A lone histidine, flanked by acidic side chains and a small hydrophobic patch, marked the mostly helical site on the target, a CopG family transcriptional regulator from Candidatus Lokiarchaeota archaeon. The binder was a nanobody. All structures, and the effect of every change, were computed predictions rather than measurements.

Target sequence: MVEKEEETQKKRITVGLDDFDHKVVNKMAINRKLSLSEVVRTIVHQWIEYNPDLLKKNYDIDFKEITDELRQESYEISLDKSLKSFEKEIIKELPEFFELVESISTEDLADHFDVDTRVIKRIMFIHGKEIKKQGLNLKLKNNVIYKEMD

Starting nanobody: QVQLQESGGGLVQAGGSLRLTCALSERDSSIKSLGWFRQPPGKEREFVASLSLRIPWTHYTDSVKGRFTISRDNAENTLYLQMNSLKTEDTAVYYCAAGKRLISIRAEYYDYWGQGTQVTVSS

Predicted starting complex, target first:
């Protein structure tokens, strides 16, 4: 049985496991009725939680600093609604851009402007009113941005 | 740095055809679109046609739709403009351009330019 994880709350990495490790992880999953990814997450979490001194000594990683970084990032995301200068420049170009295409993925629009995809999503979700000021009614669905004709 | 070189221009009678070729000297992964512009005598440079290298997008100025075809040979790193049913108002210096935007019809968004090739359409 495989449980799907919501992508918005978990970061993903892809790893290859040796045959031995994969068999062990698979048997742990069966025994506890968990998915393979749930077992791997548990092992990684427990190892990190169990080894704070090793992480500090050998890798210069301090749990308090990590926790503070995560809190600061979450706080900044939730509160920073200011319109940045480069975002304003992108928004000014969107009306002409959408006269040339009917729709585009967030990844391709980010590629067009040579920015991170998160910049495009921030513009769409936080600065939608600035887009409407340009006379443009855009929607984002399934990572595709399209113009609504009304 | 990539260099662009046009060829295939010349003198042709109205109703005739020409095929312009633009050779790109090297592959540059930052180039995302290619286009053709033209400068008629005594006028400003104007957009003719462009295509995207990353998405299925082509665009033509209204006056050339149905007569001109932009295309690319990726293996030869070459851009083409097939010009059919030529009119005297198509007389211009034709420029090949490459840009770092996925799509564009504005000259200012094209970063690399050829030297141009003259096309003269006689009546």
């Amino acid at each position: 049985m495989v449980e799907k994880e919501e992508e918005t709350q978990k970061k993903r990495i892809t790893v290859g496991l040796d045959d031995f490790d994969h068999k062990v992880v698979n048997k742990m999953a069966i025994n506890r009725k968990l998915s393979l990814s749930e077992v791997v997450r548990t092992i990684v979490h427990q190892w990190i939680e169990y080894n704070p001194d090793l992480l500090k000594k050998n890798y210069d990683i301090d749990f308090k600093e990590i926790t503070d970084e995560l809190r600061q990032e979450s706080y900044e995301i939730s509160l920073d609604k200011s319109l940045k200068s480069f975002e304003k420049e992108i928004i000014k170009e969107l009306p002409e851009f959408f006269e040339l295409v009917e729709s585009i993925s967030t990844e391709d629009l980010a590629d067009h402007f040579d920015v991170d995809t998160r910049v495009i999503k921030r513009i769409m979700f936080i600065h939608g009113k600035e887009i409407k000021k340009q006379g443009l009614n855009l929607k984002l669905k399934n990572n595709v941005i399209y113009k609504e004709m009304d | 740095q990539v260099q662009l070189q046009e060829s295939g221009g010349g003198l042709v009678q109205a109703g005739g055809s020409l095929r312009l070729t633009c050779a790109l000297s090297e592959r540059d992964s930052s180039i995302k679109s290619l286009g053709w512009f033209r400068q008629p005598p005594g006028k400003e440079r104007e957009f003719v046609a462009s295509l995207s290298l990353r998405i299925p997008w082509t665009h033509y100025t209204d006056s050339v739709k149905g007569r001109f075809t932009i295309s690319r040979d990726n293996a030869e790193n070459t851009l083409y403009l097939q010009m059919n049913s030529l009119k005297t108002e198509d007389t211009a210096v034709y420029y090949c351009a490459a840009g770092k935007r996925l799509i564009s019809i504005r000259a200012e968004y094209y970063d690399y330019w050829g030297q141009g090739t003259q096309v003269t359409v006689s009546s």

Numbering runs sequentially along each chain, not by an antibody scheme. The nanobody's CDR3 loop covered that histidine, target His112, while CDR1 and CDR2 both reached target Asp111. Each step modified the incumbent, the best design so far. Throughout, the residues changed are the binder's and their contact partners are the target's.

Step 1 changed Ser33 to Ala in CDR1, where the serine had no lasting contact with the target. The variant ranked worse and was dropped. Alanine made no steady contact either, so the interface offered no explanation.

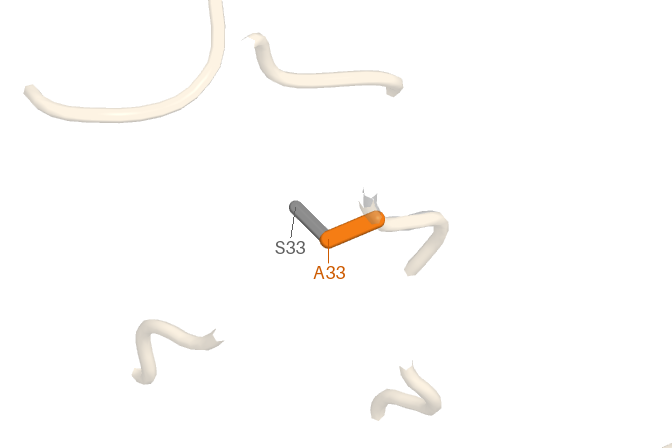
Ser33 to Ala, with no target residue near enough to draw; close-ups show old side chains in gray, new ones in orange and target residues in blue. Only one of the repeated predictions is pictured each time, with dashes for its possible hydrogen bonds; some don't hold up in repeat predictions, and the text doesn't count them.

Step 2 changed Arg101 to Ser, Ile105 to Phe and Arg106 to Thr in CDR3. Arg101 had formed a salt bridge with Glu93 and lain against His112 and Phe113, Ile105 had touched Leu100, and Arg106 had paired with Glu96. The design ranked far worse and could not be placed reliably on the target. Losing positive charge opposite the glutamates was a plausible cause, although the bulky phenylalanine may have contributed.

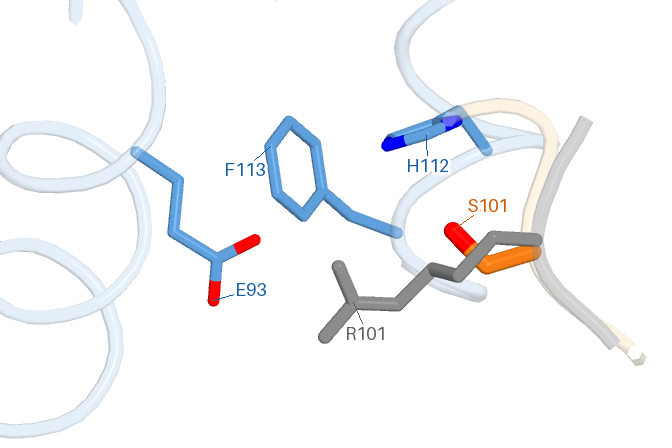
Arg101 to Ser, overlaid on the incumbent's pose beside target Glu93, His112 and Phe113.

Step 3 combined Lys32 to His, Ile55 to Tyr and Leu102 to Arg. Lys32 had engaged the charge and backbone of target Asp111, Ile55 had touched Asp108, and Leu102 had nestled among both aspartates and His112. This combination ranked far worse. No dependable complex emerged, perhaps because a salt-bridging lysine was gone and larger side chains crowded the helix.

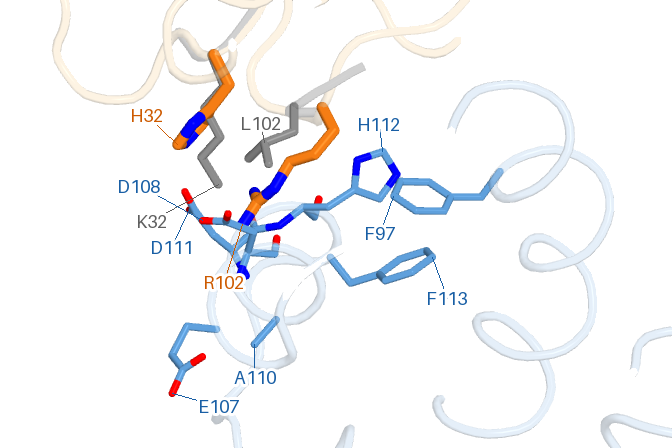
Leu102 to Arg and Lys32 to His, overlaid on the incumbent's pose near target Asp108, Asp111 and His112.

Step 4 changed Leu102 to Ile beside His112, Arg106 to Lys opposite Glu96, and Tyr109 to Arg, where the tyrosine had hydrogen-bonded to Glu93. The result ranked better and became the incumbent. Ile102 and Lys106 kept their predecessors' contacts, including the backbone hydrogen bond from position 102 to His112, while Arg109 formed a salt bridge with Glu93. That new charge pair may have helped, but the changes could not be credited separately.

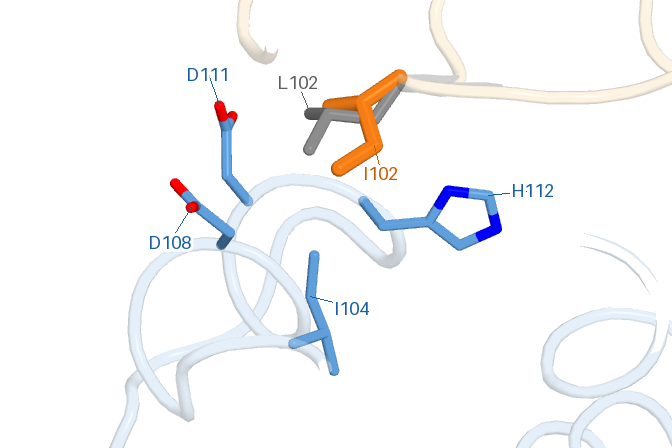
Leu102 to Ile among target Ile104, Asp108, Asp111 and His112.

Step 5 changed Lys100 to Arg, at a CDR3 position that only grazed His112. The ranking hardly moved, and the incumbent stayed. Arginine offered the same charge and the same glancing contact.

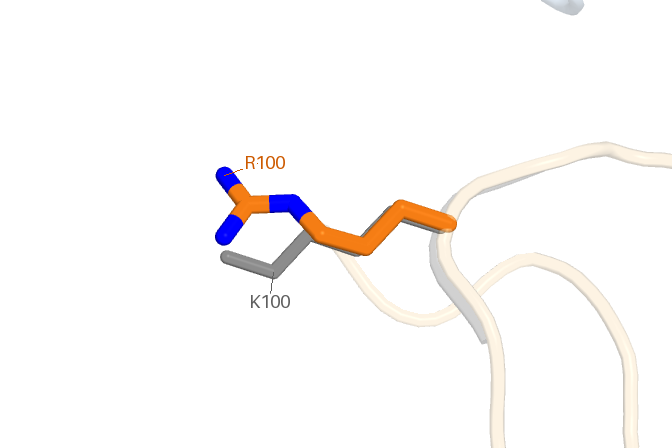
Lys100 to Arg, with no target residue close enough to draw.

Step 6 changed Trp57 to Tyr in CDR2. The tryptophan had rested on Leu100 and hydrogen-bonded to its backbone. The variant ranked far worse. Tyrosine kept both interactions and also reached Val101, while binder Arg101 lost touch with Phe113. These small shifts hardly explained the drop, though the broader indole may have covered the patch better.

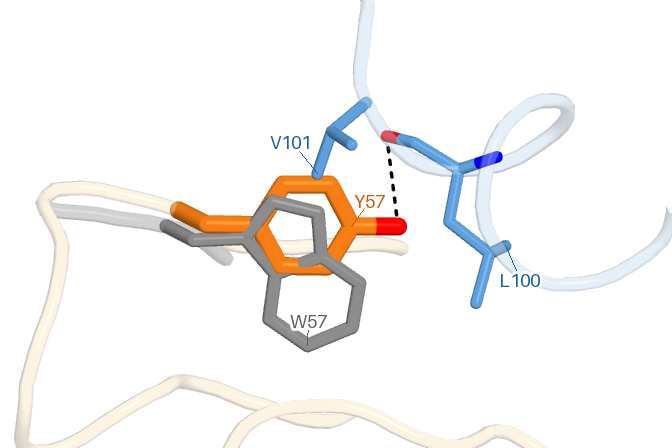
Trp57 to Tyr beside target Leu100 and Val101.

Step 7 changed Ile55 to Pro, Arg101 to Leu, Ile102 to Leu and Arg109 to Phe. In the incumbent, Ile55 lay against Ile104 and Asp108, Ile102 sat by His112, and both arginines paired with Glu93. The design ranked far worse, with no trustworthy placement. Hydrophobic replacements could not balance the charge of Glu93, and proline may have distorted CDR2.

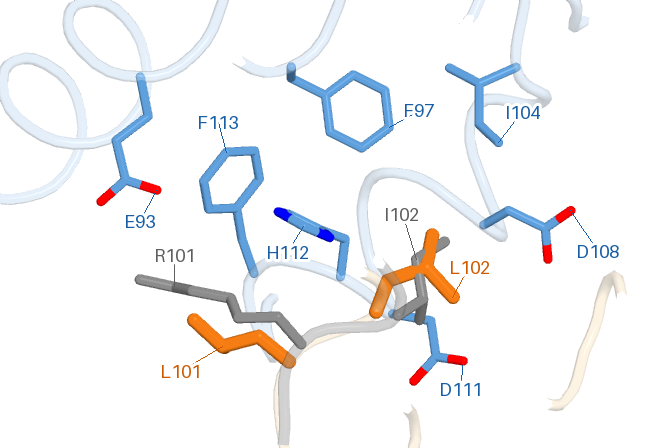
Ile102 to Leu and Arg101 to Leu, overlaid on the incumbent's pose near target Glu93, Asp108, Asp111 and His112.

Step 8 changed Ile103 to Ala, Lys106 to Arg and Arg109 to Tyr. Ile103 had covered Phe97 and Leu100, and the other two had paired with Glu96 and Glu93, respectively. The variant ranked far worse, and its position on the target was uncertain. Alanine probably left a gap over the hydrophobic patch, though its effect was not isolated.

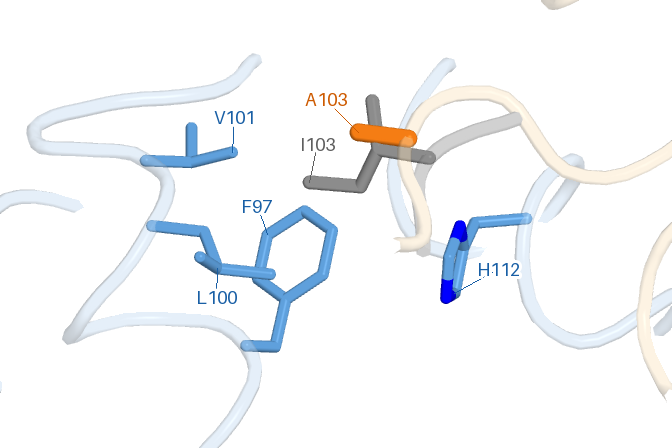
Ile103 to Ala near target Phe97, Leu100, Val101 and His112.

Step 9 again changed the glutamate partners, Lys106 to Arg and Arg109 to Tyr, along with Ser30 to Ile away from the interface and Ile105 to Thr on Leu100. It ranked worse. Ile30 found no partner, Thr105 still touched Leu100, and Arg106 still paired with Glu96. Tyr109 offered Glu93 a hydrogen bond in place of a salt bridge, one possible source of the loss.

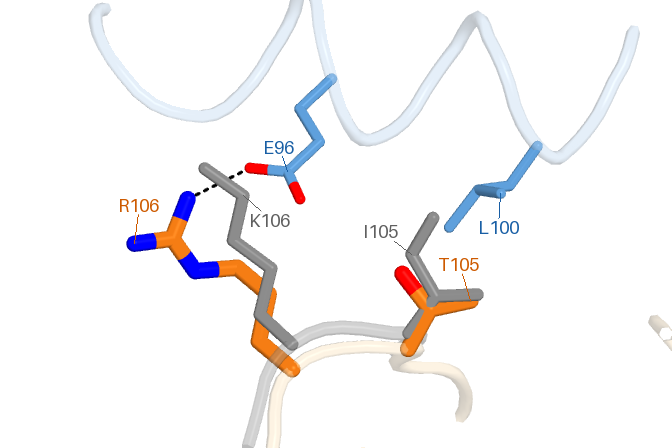
Lys106 to Arg and Ile105 to Thr beside target Glu96 and Leu100.

Step 10 changed only Lys106 to Arg, opposite Glu96. By itself, this change ranked far worse. Arginine kept both the packing and the salt bridge, so the contacts did not reveal why lysine was preferred in this incumbent.

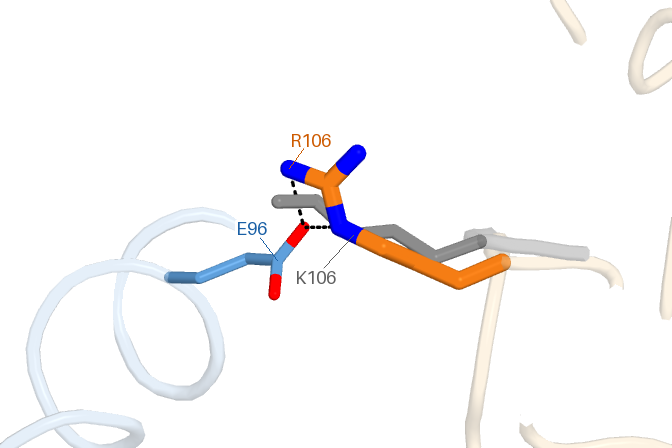
Lys106 to Arg beside target Glu96.

Step 11 changed Arg101 to Asp, replacing the side chain that spanned Glu93, His112 and Phe113. A far worse ranking followed, with no reliable binding arrangement. Aspartate is short and negative, so it probably gave up the packing while repelling Glu93.

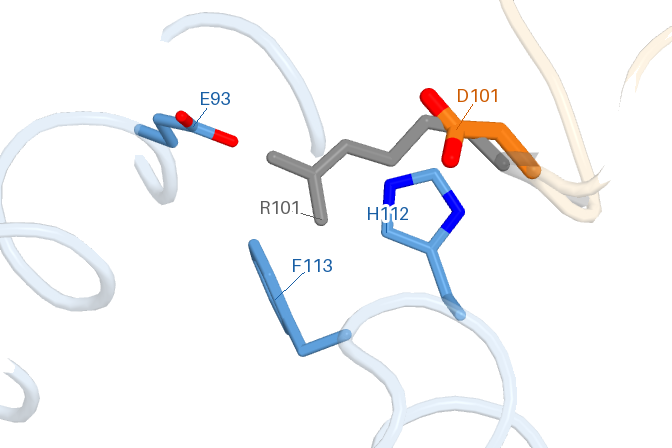
Arg101 to Asp near target Glu93, His112 and Phe113.

Step 12 changed Ser104 to Ala in CDR3, where the serine had brushed Glu96 and Leu100. The variant ranked better and took over as incumbent. Alanine had no steady contact itself, but binder Arg109 now lay against Glu93, and Arg101 left Phe113. The benefit was presumably indirect, perhaps through the shape of the loop.

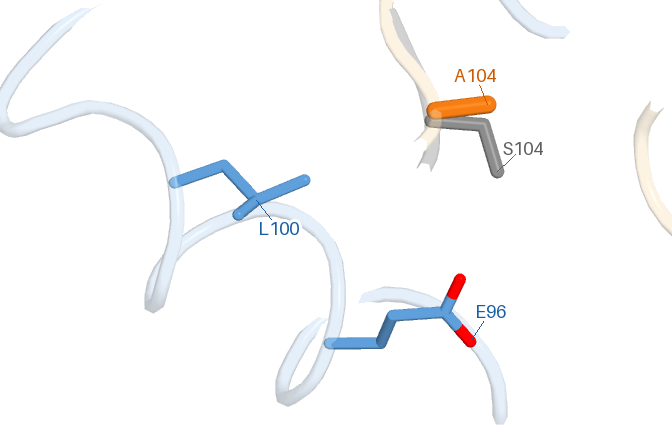
Ser104 to Ala near target Glu96 and Leu100.

Step 13 changed Arg54 to Ser, Trp57 to Val, Ile103 to Val and Ile105 to Leu. Arg54 had formed a salt bridge with target Asp111, and the others had surrounded Leu100. Together they ranked far worse. Val103 and Leu105 stayed on the hydrophobic patch, but Ser54 and Val57 scarcely reached the target. Binder His59 took up the hydrogen bond to the Leu100 backbone, apparently too little to offset the losses.

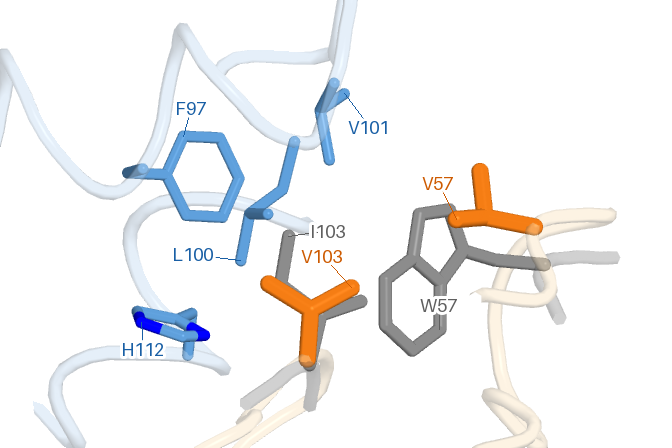
Ile103 to Val and Trp57 to Val near target Phe97, Leu100, Val101 and His112.

Step 14 changed Ile55 to Arg, Arg101 to Asn, Ile102 to Gln and Ile103 to Leu. Their partners had included Asp108, Glu93, His112 and Phe97, respectively. The design ranked far worse and yielded no convincing complex. Removing a charge pair while making packing positions polar probably disrupted the center of the interface.

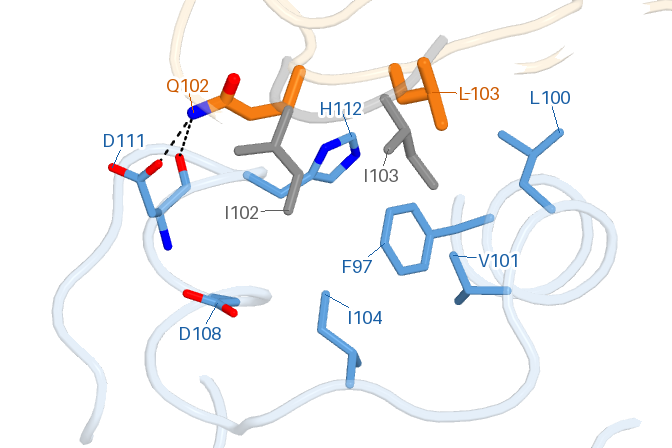
Ile102 to Gln and Ile103 to Leu near target Phe97, Leu100, Asp108 and His112.

Step 15 changed Arg54 to Asn, Ile55 to Arg, Arg101 to Val and Arg109 to Asn. Between them, the old arginines had paired with target Asp111, Glu93 and Glu96, while Ile55 had touched Ile104 and Asp108. The ranking was far worse, and the nanobody shifted on the target. Arg55 bridged to Asp108 and Asp111, but Val101 kept only His112 and neither asparagine held a contact. New charge near the aspartates seemingly could not replace what was lost.

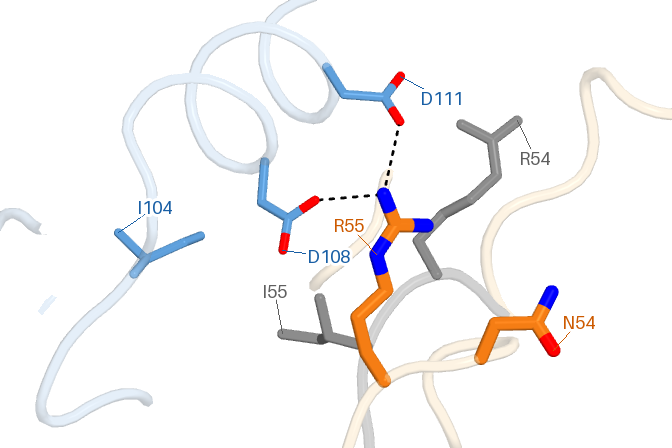
Ile55 to Arg and Arg54 to Asn near target Ile104, Asp108 and Asp111.

Step 16 changed Trp57 to Val on Leu100, Arg101 to Trp between Glu93 and His112, and Ile102 to Tyr among Asp108, Asp111 and His112. This variant ranked worse. Trp101 spread across Glu93, Glu96, Phe97 and His112, and Tyr102 hydrogen-bonded to both aspartates. However, the salt bridge from position 101 vanished, Val57 only skimmed Leu100, and binder Ile103 left Phe97. The aromatic rings may have compensated in part.

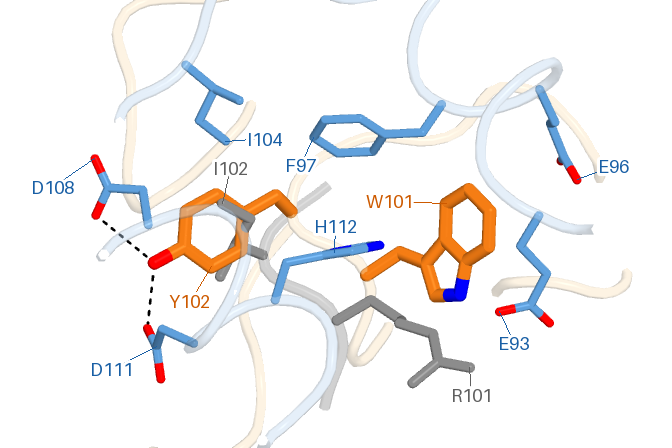
Ile102 to Tyr and Arg101 to Trp among target Glu93, Phe97, Asp108, Asp111 and His112.

Step 17 changed Arg101 to Ile and Arg109 to Ser, both formerly paired with Glu93, and Ile102 to Leu beside His112. It ranked far worse. Leu102 preserved the contacts at its position, but Ile101 touched only His112 and Ser109 had no steady partner. Leaving Glu93 without its arginines was again a likely cause.

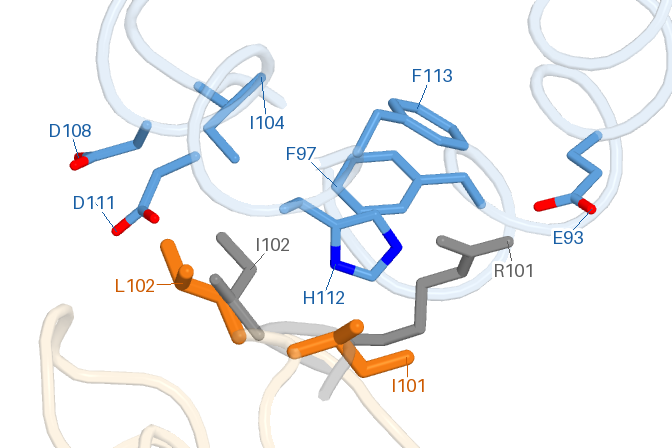
Ile102 to Leu and Arg101 to Ile near target Glu93, Asp108, Asp111 and His112.

Step 18 changed Asp28 to Ser, Lys100 to Arg, Ile105 to Ser and the binder's own Asp111 to Asn. Neither aspartate had held a contact, Lys100 had grazed His112, and Ile105 had rested on Leu100. The design ranked better and replaced the incumbent. Ser28 and Asn111 stayed out of contact, Arg100 brushed His112 and Asp114, and Ser105 hardly reached Leu100. Elsewhere, binder His59, Ile103 and Arg109 gained packing, while Lys106 lost its salt bridge. Removing negative charge near an acidic target may have helped, although that effect was not isolated.

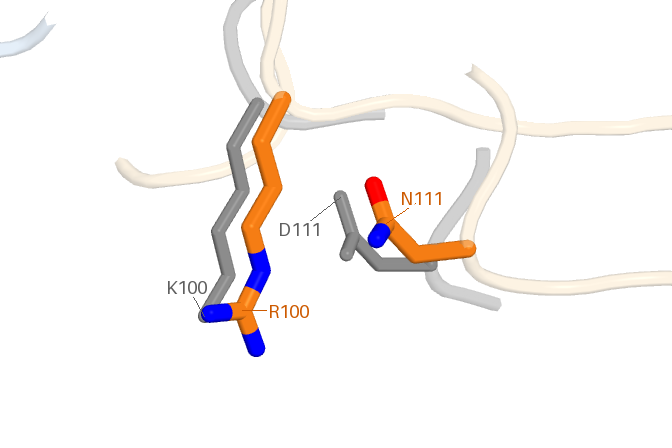
Lys100 to Arg and binder Asp111 to Asn, with no target residue close enough to draw.

This incumbent was the best design overall, ranking far better than the start, with a confidently predicted interface. It carried Ser28, Arg100, Ile102, Ala104, Ser105, Lys106, Arg109 and Asn111.

Final nanobody: QVQLQESGGGLVQAGGSLRLTCALSERSSSIKSLGWFRQPPGKEREFVASLSLRIPWTHYTDSVKGRFTISRDNAENTLYLQMNSLKTEDTAVYYCAAGRRIIASKAERYNYWGQGTQVTVSS

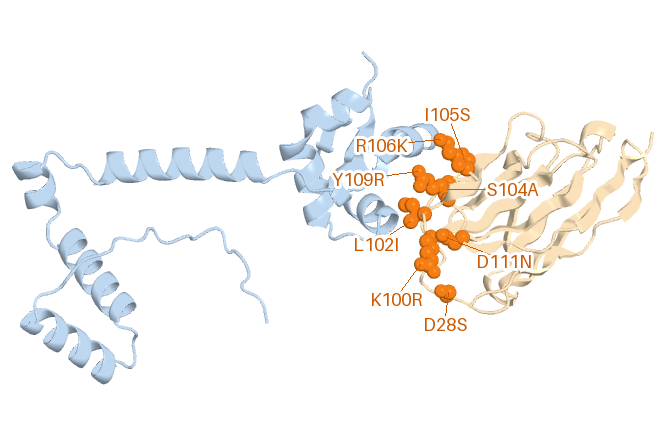
The final complex, with the target in pale blue, the binder in pale orange and side chains that differ from the start as orange spheres.

The predictions favored a binder that ringed a hydrophobic center with positive charge. Binder Arg101 and Arg109 faced target Glu93, Lys106 and Arg109 met Glu96, and Lys32 and Arg54 paired with Asp111. In the center, branched binder side chains suited the site, with Ile102 against His112 and Ile103 over Phe97, Leu100 and Val101, while Trp57 covered Leu100 and bonded to its backbone. Small residues sufficed at binder positions 104 and 105.

The predictions disfavored an acid at binder position 101, as well as combinations that stripped the arginines from Glu93 or shortened the side chains at 57 and 103. Even tyrosine for Trp57 and arginine for Lys106 were costly, so a similar side chain with similar contacts did not ensure similar predicted binding.